# Side-chain choices for an antibody Fv against an actinomycete DUF1330 protein

The surface this Fv covered on its target, a DUF1330 domain-containing protein from Actinomycetes, was mostly helical. It mixed alanine, proline and tyrosine with charged glutamate, lysine and arginine side chains, and took in a little of a strand. All the structures and binding outcomes described here came from computation, and none from experiment.

Target sequence: MAAYVISEVEILNQTLADEYRRLAEASIHRYGGRYVVRGAQPEPVEGAWPPGRRLVIVEFPDMDRAKEWYASPEYAEALKMRQSALDRRLLFAEGLPE

Starting Fv: VH: QVQLQESGPGLVKPSETLSLTCTVSGFSISGATIHWVRQAPGKGLEWLGVIIGNGFPLYNTPFTSRLTISVDTSKNQFSLKLSSVTAADTAVYYCARLSDYAFDHWGQGTLVTVSS VL: EIVLTQSPDFQSVTPKEKVTITCRASQSVDNRLHWYQQKPDQSPKLLIKHTNQLQSGIPSRFSGSGSGTDFTLTINSLEAEDAATYYCQQNFRFPLTFGQGTKLEIK

Co-folded model of the target and the binder:
Amino acid sequence: MAAYVISEVEILNQTLADEYRRLAEASIHRYGGRYVVRGAQPEPVEGAWPPGRRLVIVEFPDMDRAKEWYASPEYAEALKMRQSALDRRLLFAEGLPE
Amino acid sequence: QVQLQESGPGLVKPSETLSLTCTVSGFSISGATIHWVRQAPGKGLEWLGVIIGNGFPLYNTPFTSRLTISVDTSKNQFSLKLSSVTAADTAVYYCARLSDYAFDHWGQGTLVTVSS
Amino acid sequence: EIVLTQSPDFQSVTPKEKVTITCRASQSVDNRLHWYQQKPDQSPKLLIKHTNQLQSGIPSRFSGSGSGTDFTLTINSLEAEDAATYYCQQNFRFPLTFGQGTKLEIK
Repeated sequence: MAAYVISEVEILNQTLADEYRRLAEASIHRYGGRYVVRGAQPEPVEGAWPPGRRLVIVEFPDMDRAKEWYASPEYAEALKMRQSALDRRLLFAEGLPE
Repeated sequence: QVQLQESGPGLVKPSETLSLTCTVSGFSISGATIHWVRQAPGKGLEWLGVIIGNGFPLYNTPFTSRLTISVDTSKNQFSLKLSSVTAADTAVYYCARLSDYAFDHWGQGTLVTVSS
Repeated sequence: EIVLTQSPDFQSVTPKEKVTITCRASQSVDNRLHWYQQKPDQSPKLLIKHTNQLQSGIPSRFSGSGSGTDFTLTINSLEAEDAATYYCQQNFRFPLTFGQGTKLEIK
């Protein structure tokens, strides 16, 4: 089953966010992840969505690969600047079987 | 300054659960920074696992059924529990910080002896 | 799982001599191979990361080389304080693994 890493983000520092994204992207690809939504401003059709909040969704081959990515030394380098770069909520969710 | 310190009971009976705490200071706790490693007397180092974020664990395969790793971020504490212990689980247990691709800081270690 | 095999398991060495320790990986780990020193009753200490990057505060007599599957730790002029057990470690793939260790003793 594919795993989805879902992030709702607000950029706090653009320079640090650019560097975070560069490192994060490299680590994601190394662990077999691919972006399916990358920083889009969602359109709130029903309910409210905070202005400026963006949505990122990454698909991994399975939950173990998503966990390994997050725990990886490559992603750990991006995490050093994450709190200064952006405010976020991060969720892992299993997809349906195919 | 970065500090890691393990603590817990030094003696545990077979079939019971060993329980350890790693208290950390001097750096920002984020992601999957703190890993657990053990070393049986006279033997090499064995990676046990790491906690991801708020309590989502990644364990070394032989331990998946017995190992629980958790975090209390309000106390800067990481916990390890290993159930159904045997003499083979006698070891020095370390917590270690992963930074810049390697384990650059280690706690002093705590010996846990599994004995009747 | 990537197995790391060190050689030798044990070596008795004379001060001032050059010492080499090898670490062979069961599959490529690119340059994600790190070296630790552990003295008796002490925690491991990081010496070298990424195959050849000397950690701050480590004497320059220590160096590392290799790539892929074959790696070497070198102590160019051994000092008595270097008597310890040395471990290689990879974090190219989970689970993270260590070599079995190489113990150096002074003659």

HC and LC denote the binder's heavy and light chains, each numbered sequentially rather than by an antibody convention. Each variant was made from the best design at that point, the incumbent, and compared with it.

## CDR-L3 against target Pro73 and Arg30

For the LC L96F variant, predicted binding was far better than for the starting Fv. LC Leu96 had made no consistent contact with the target, whereas the phenylalanine rested against target Pro73, joining HC Leu98, HC Tyr101 and LC Asn91 around that residue. Aromatic rings pair well with proline, and this one plausibly filled space that leucine left open.

Elsewhere, HC Ser30 gained a hydrogen bond to target Gln83. HC Ala32 and HC Phe56 lost contact with target Ala71 and Met63, respectively, and HC Pro57 lost its backbone hydrogen bond to target Lys67. This variant became the incumbent.

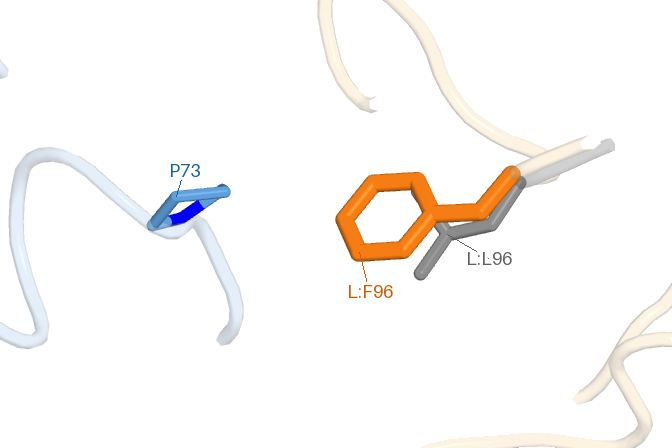
LC L96F beside target Pro73, with the old side chain in gray, the new one in orange and the target in blue. Only one of the repeated predictions is pictured each time, with dashes for its possible hydrogen bonds; the discussion ignores those that don't recur across predictions.

LC F96I was classed as strongly affinity-reducing in the prediction. Where phenylalanine had met target Pro73, there were no new contacts to interpret, because the isoleucine variant could not be placed reliably on the target. Together with the leucine result, this suggested that hydrophobicity alone was insufficient and that the ring's reach or flat face mattered. LC Phe96 stayed.

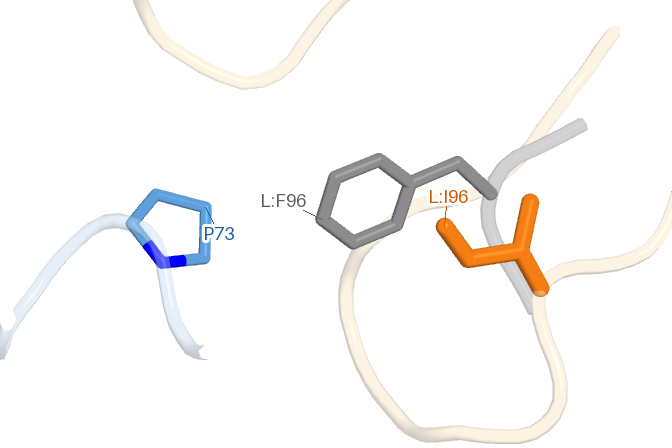
LC F96I, shown with target Pro73.

Had the incumbent taken on LC F92A, the expected result would have been about the same binding. LC Phe92 had lain against target Arg30 and hydrogen-bonded to it through the backbone, while alanine only grazed target Arg30 and Tyr31. However, LC Asp30 picked up a salt bridge to target Arg30, which may have made up the difference. The substitution was not kept.

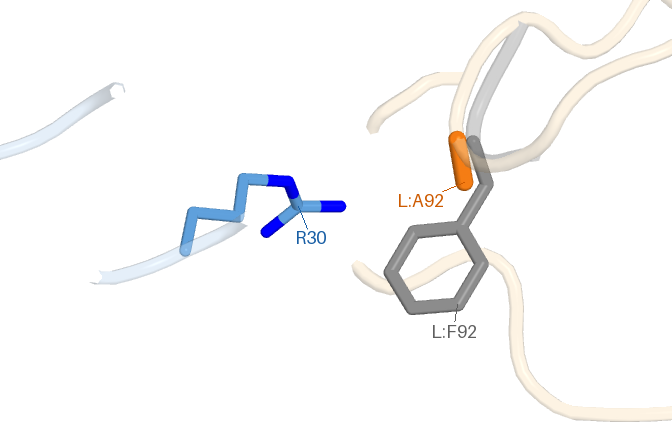
LC F92A, shown with target Arg30.

## CDR-H1 and CDR-H3 along target Pro73 to Gln83

HC S30D gave a binder predicted to be on par with the incumbent. The serine's hydrogen bond to target Gln83 was replaced by a salt bridge from aspartate to target Arg82. Charged groups are costly to pull out of water, so exchanging one polar link for another in CDR-H1 probably netted little. HC Ser30 was retained.

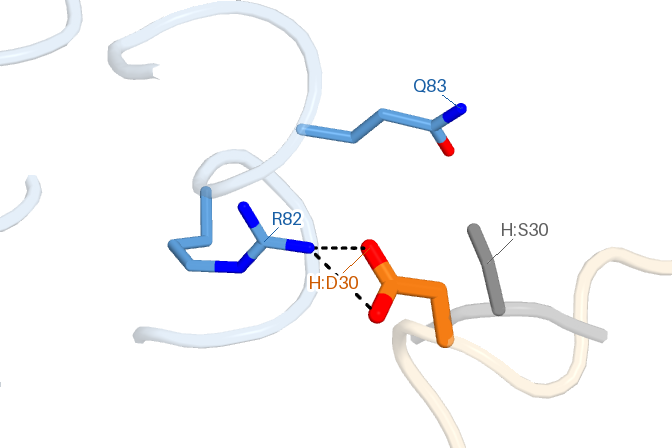
HC S30D, shown with target Arg82 and Gln83.

With HC S99W, modelled binding improved. The serine in CDR-H3 had hydrogen-bonded to target Lys80, and the tryptophan lay against that lysine instead. Lysine offers a long hydrocarbon stem and a positive tip, either of which can suit an indole ring. That contact apparently outweighed the loss of the serine's bond, a backbone hydrogen bond from HC Asp100 to target Glu77, and packing between LC Arg32 and target Glu74. The new incumbent carried LC L96F + HC S99W.

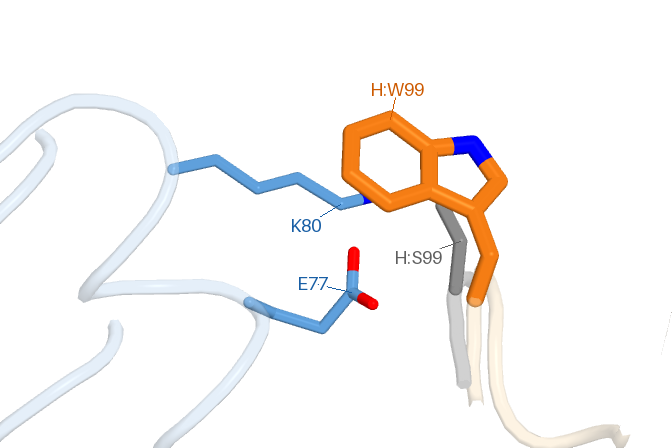
HC S99W, shown with target Glu77 and Lys80.

Following HC L98Y, the Fv was predicted to bind much less tightly. HC Leu98 had sat against target Pro73, and the tyrosine variant yielded no trustworthy binding arrangement. A larger, stiffer side chain may have crowded the residues already around the proline, though there were no contacts to confirm this. The leucine stayed.

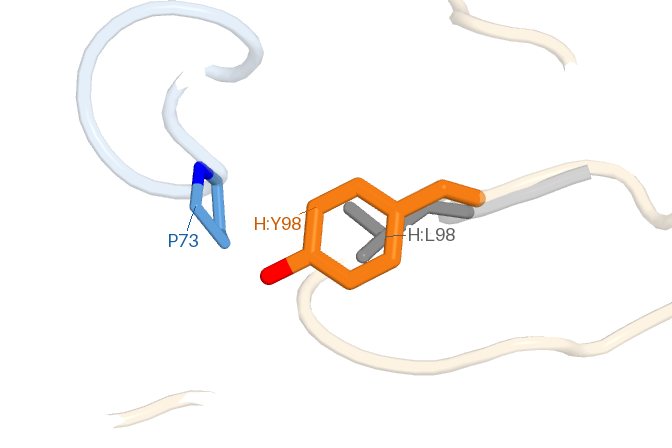
HC L98Y laid onto the earlier design's pose, shown with target Pro73.

## The light chain around target Arg30 and Glu74

For the LC F92K variant, the interface was computed to bind worse. The phenylalanine's packing and backbone hydrogen bond with target Arg30 disappeared, and lysine merely brushed target Tyr31. HC Ser30 switched its hydrogen bond from target Gln83 to the backbone of target Leu79, HC Ile52 left that leucine, and HC Leu58 met target Lys67.

Since alanine had been tolerated here, losing the ring was unlikely to be the whole cause. More plausibly, a positive charge was unwelcome near target Arg30, and the salt bridge that had accompanied alanine did not appear. The incumbent stood.

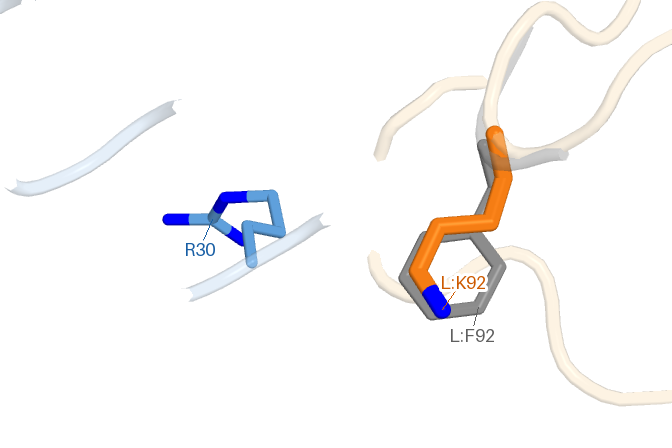
LC F92K, shown with target Arg30.

The prediction put LC R32Y down as sharply affinity-reducing. LC Arg32, in CDR-L1, had formed a salt bridge with target Glu74 while sitting near the like charge of target Arg30. Tyrosine removed that repulsion, hydrogen-bonded to both residues, and made close contact with them and with target Pro73.

Those attractive local contacts came at a price. The salt bridge was gone, and HC Ile52, Phe56 and Leu58 lost their respective contacts with target Ala71, Phe92 and Glu68, although HC Leu58 gained target Lys67. LC Arg93 also came up against the positive target Arg65. The lost charge pair, a shift in how the Fv sat, or both could have been responsible. LC Arg32 was retained.

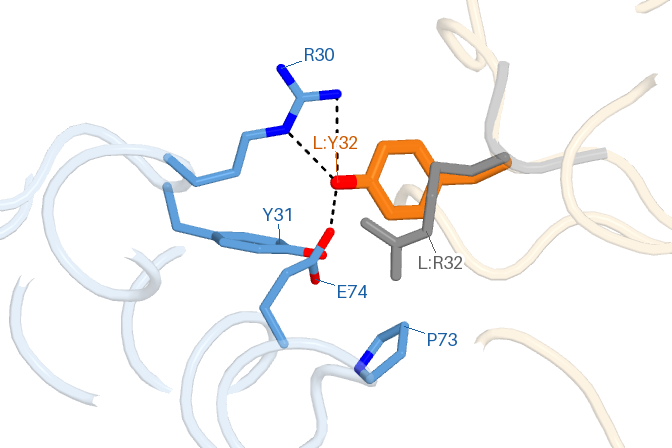
LC R32Y with the old binder laid onto the new pose, shown with target Arg30, Tyr31, Pro73 and Glu74.

## The heavy chain across target Lys67 to Lys80

Had HC F56V been adopted, predicted binding would have been essentially unchanged. The phenylalanine in CDR-H2 had spanned target Lys67, Tyr70 and Phe92, while valine reached only the lysine. HC Ser30 again traded target Gln83 for the backbone of target Leu79, and HC Ile52 and Leu58 lost contact with target Leu79 and Ala71, respectively. The contacts did not explain why these losses cost so little. HC Phe56 remained.

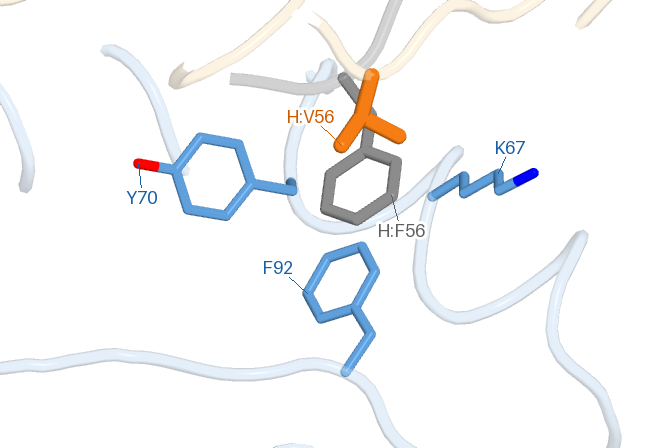
HC F56V, shown with target Lys67, Tyr70 and Phe92.

HC W99G made what was expected to be a far poorer binder than the incumbent. Tryptophan had covered target Lys80, and glycine kept no lasting contact with the target. LC Arg32 regained its packing with target Glu74, while LC Arg93 approached the like-charged target Arg65. Both serine and tryptophan had engaged the lysine, so abandoning it probably hurt, and glycine may also have loosened CDR-H3. HC Trp99 stayed.

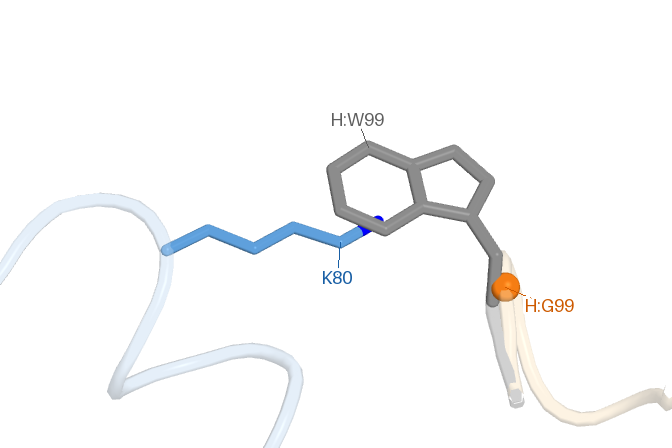
HC W99G, shown with target Lys80.

As for HC T33Y, computed binding improved. The threonine in CDR-H1 had only skimmed target Ala71 and Ala76. Tyrosine settled against both alanines and target Leu79, and hydrogen-bonded to the backbone of target Tyr70, while HC Ile52 gave up its own contact with that leucine. The small alanines likely left room for a ring, with the backbone providing a partner for its hydroxyl. The incumbent became LC L96F + HC S99W + HC T33Y.

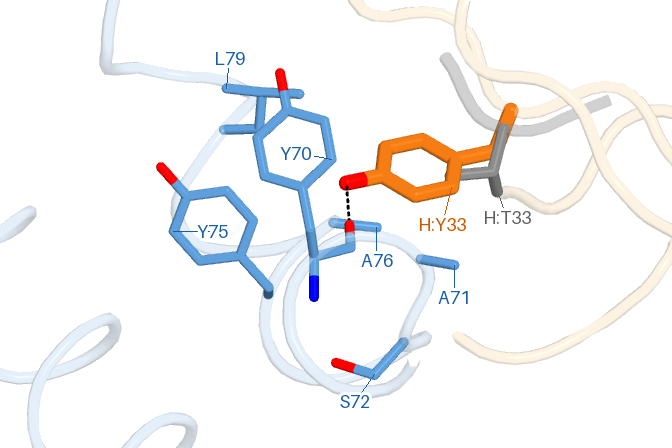
HC T33Y, shown with target Tyr70, Ala71, Ser72, Tyr75, Ala76 and Leu79.

## CDR-L3 and CDR-H2 around target Glu68 to Pro73

After LC F94W, the Fv was expected to hold the target far less tightly. LC Phe94 had fitted against target Glu68, Ala71 and Ser72. Tryptophan contacted target Lys67 and Glu68 instead, adding a backbone hydrogen bond to the glutamate. LC Arg93 gained a salt bridge to that glutamate but also neared target Arg65.

Meanwhile, HC Ile52, Phe56 and Leu58 lost the same contacts as with LC R32Y. The larger ring seemed to fit the site poorly and to disturb CDR-H2, and it was not kept.

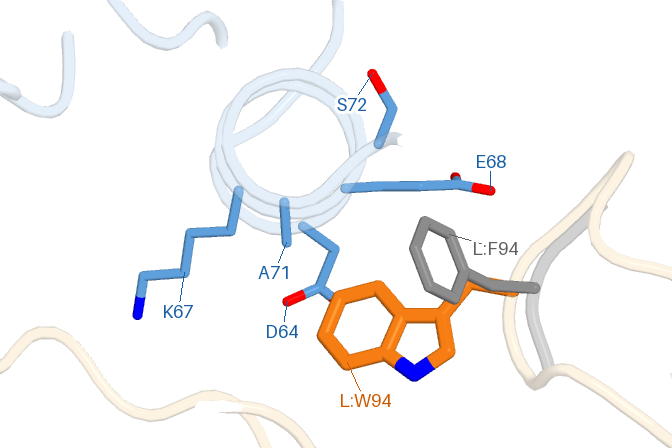
LC F94W, shown with target Asp64, Lys67, Glu68, Ala71 and Ser72.

For the LC F96Y variant, the modelled interface bound far worse. Phenylalanine had rested on target Pro73, but tyrosine made only glancing contact with target Ala71, Ser72 and Pro73. HC Asn54 lost a hydrogen bond to target Tyr70, HC Phe56 left the same residue, and HC Leu58 left target Glu68. LC Phe94 gained a backbone hydrogen bond to that glutamate, and LC Arg93 drew near target Arg65.

The two side chains differ by just a hydroxyl, which suggested a snug site with no room or polar partner for it. LC Phe96 stayed.

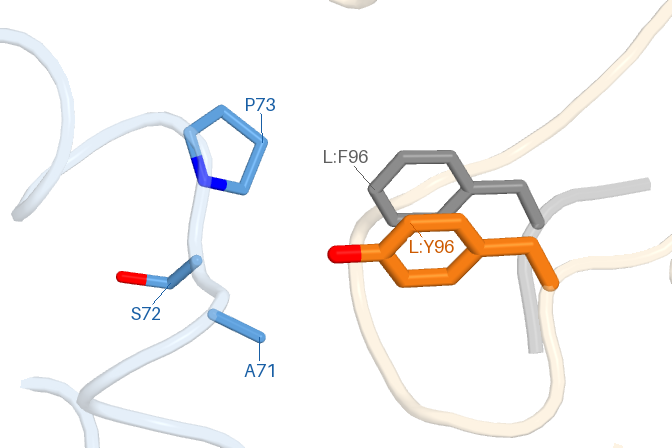
LC F96Y, shown with target Ala71, Ser72 and Pro73.

HC L58R was predicted to be affinity-reducing. The leucine in CDR-H2 had contacted target Glu68 and Ala71, and arginine kept both contacts while adding a salt bridge to target Asp64. The contacts alone therefore did not account for the decline. Desolvating and immobilizing a long charged side chain may have cost more than the bridge returned. The incumbent was unchanged.

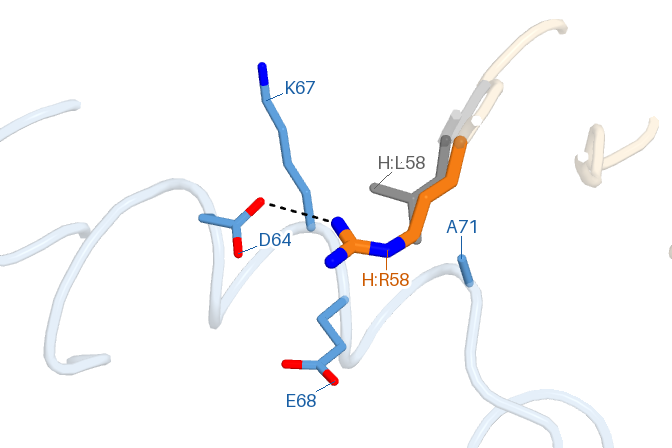
HC L58R, shown with target Asp64, Lys67, Glu68 and Ala71.

Following LC F94N, the Fv was computed to bind less tightly. Asparagine stayed against target Glu68 and made a backbone hydrogen bond to it, but lacked the phenylalanine's contacts with target Ala71 and Ser72. HC Leu58 also lost target Glu68. Both a larger and a smaller replacement had now given up the alanine and serine and fared worse, suggesting that covering them mattered. LC Phe94 was retained.

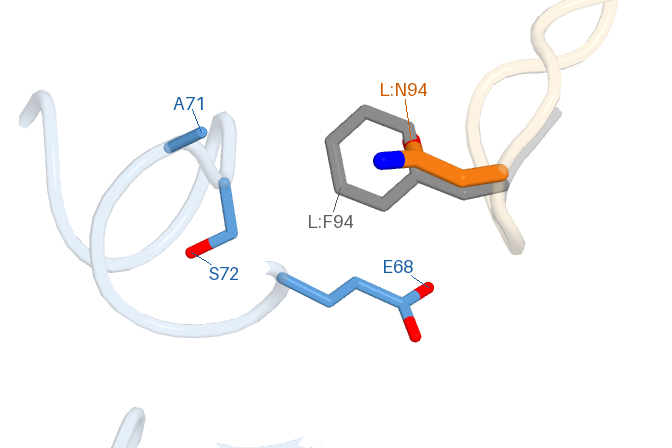
LC F94N, shown with target Glu68, Ala71 and Ser72.

## The interface as a whole

The best design overall was LC L96F + HC S99W + HC T33Y. It was predicted to bind far better than the starting Fv, and its interface was modelled with confidence.

Final Fv: VH: QVQLQESGPGLVKPSETLSLTCTVSGFSISGAYIHWVRQAPGKGLEWLGVIIGNGFPLYNTPFTSRLTISVDTSKNQFSLKLSSVTAADTAVYYCARLWDYAFDHWGQGTLVTVSS VL: EIVLTQSPDFQSVTPKEKVTITCRASQSVDNRLHWYQQKPDQSPKLLIKHTNQLQSGIPSRFSGSGSGTDFTLTINSLEAEDAATYYCQQNFRFPFTFGQGTKLEIK

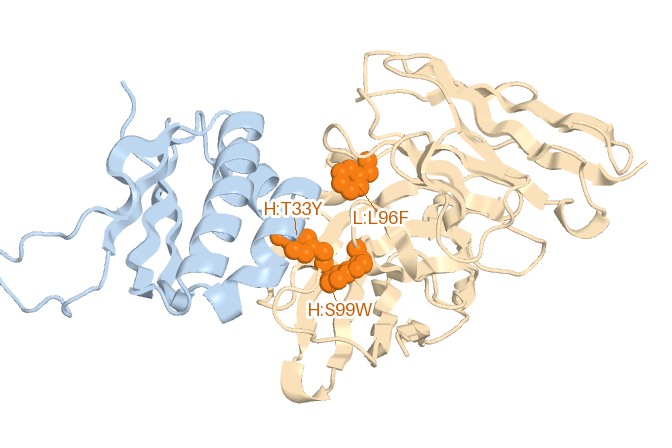
The final complex, with the target in pale blue, the binder in pale orange and the side chains of LC Phe96, HC Trp99 and HC Tyr33 as orange spheres.

The predictions favored closely fitted packing over target Ala71, Ser72 and Pro73. That meant phenylalanine at LC 96, where leucine, isoleucine and tyrosine all fell far short, phenylalanine at LC 94, and leucine rather than tyrosine at HC 98. Around this core they favored tyrosine at HC 33 to cover target Ala71, Ala76 and Leu79 and reach the target backbone, tryptophan at HC 99 against target Lys80, and arginine at LC 32 paired with target Glu74.

There was more latitude at HC 30, HC 56 and LC 92, which tolerated aspartate, valine and alanine, respectively. The predictions argued against extra bulk in the core, a small polar residue at LC 94, glycine at HC 99, and new positive charge at LC 92 or HC 58. They also gave reason to look beyond the substituted residue, since several variants that gained hydrogen bonds while losing CDR-H2 packing had much poorer predicted binding.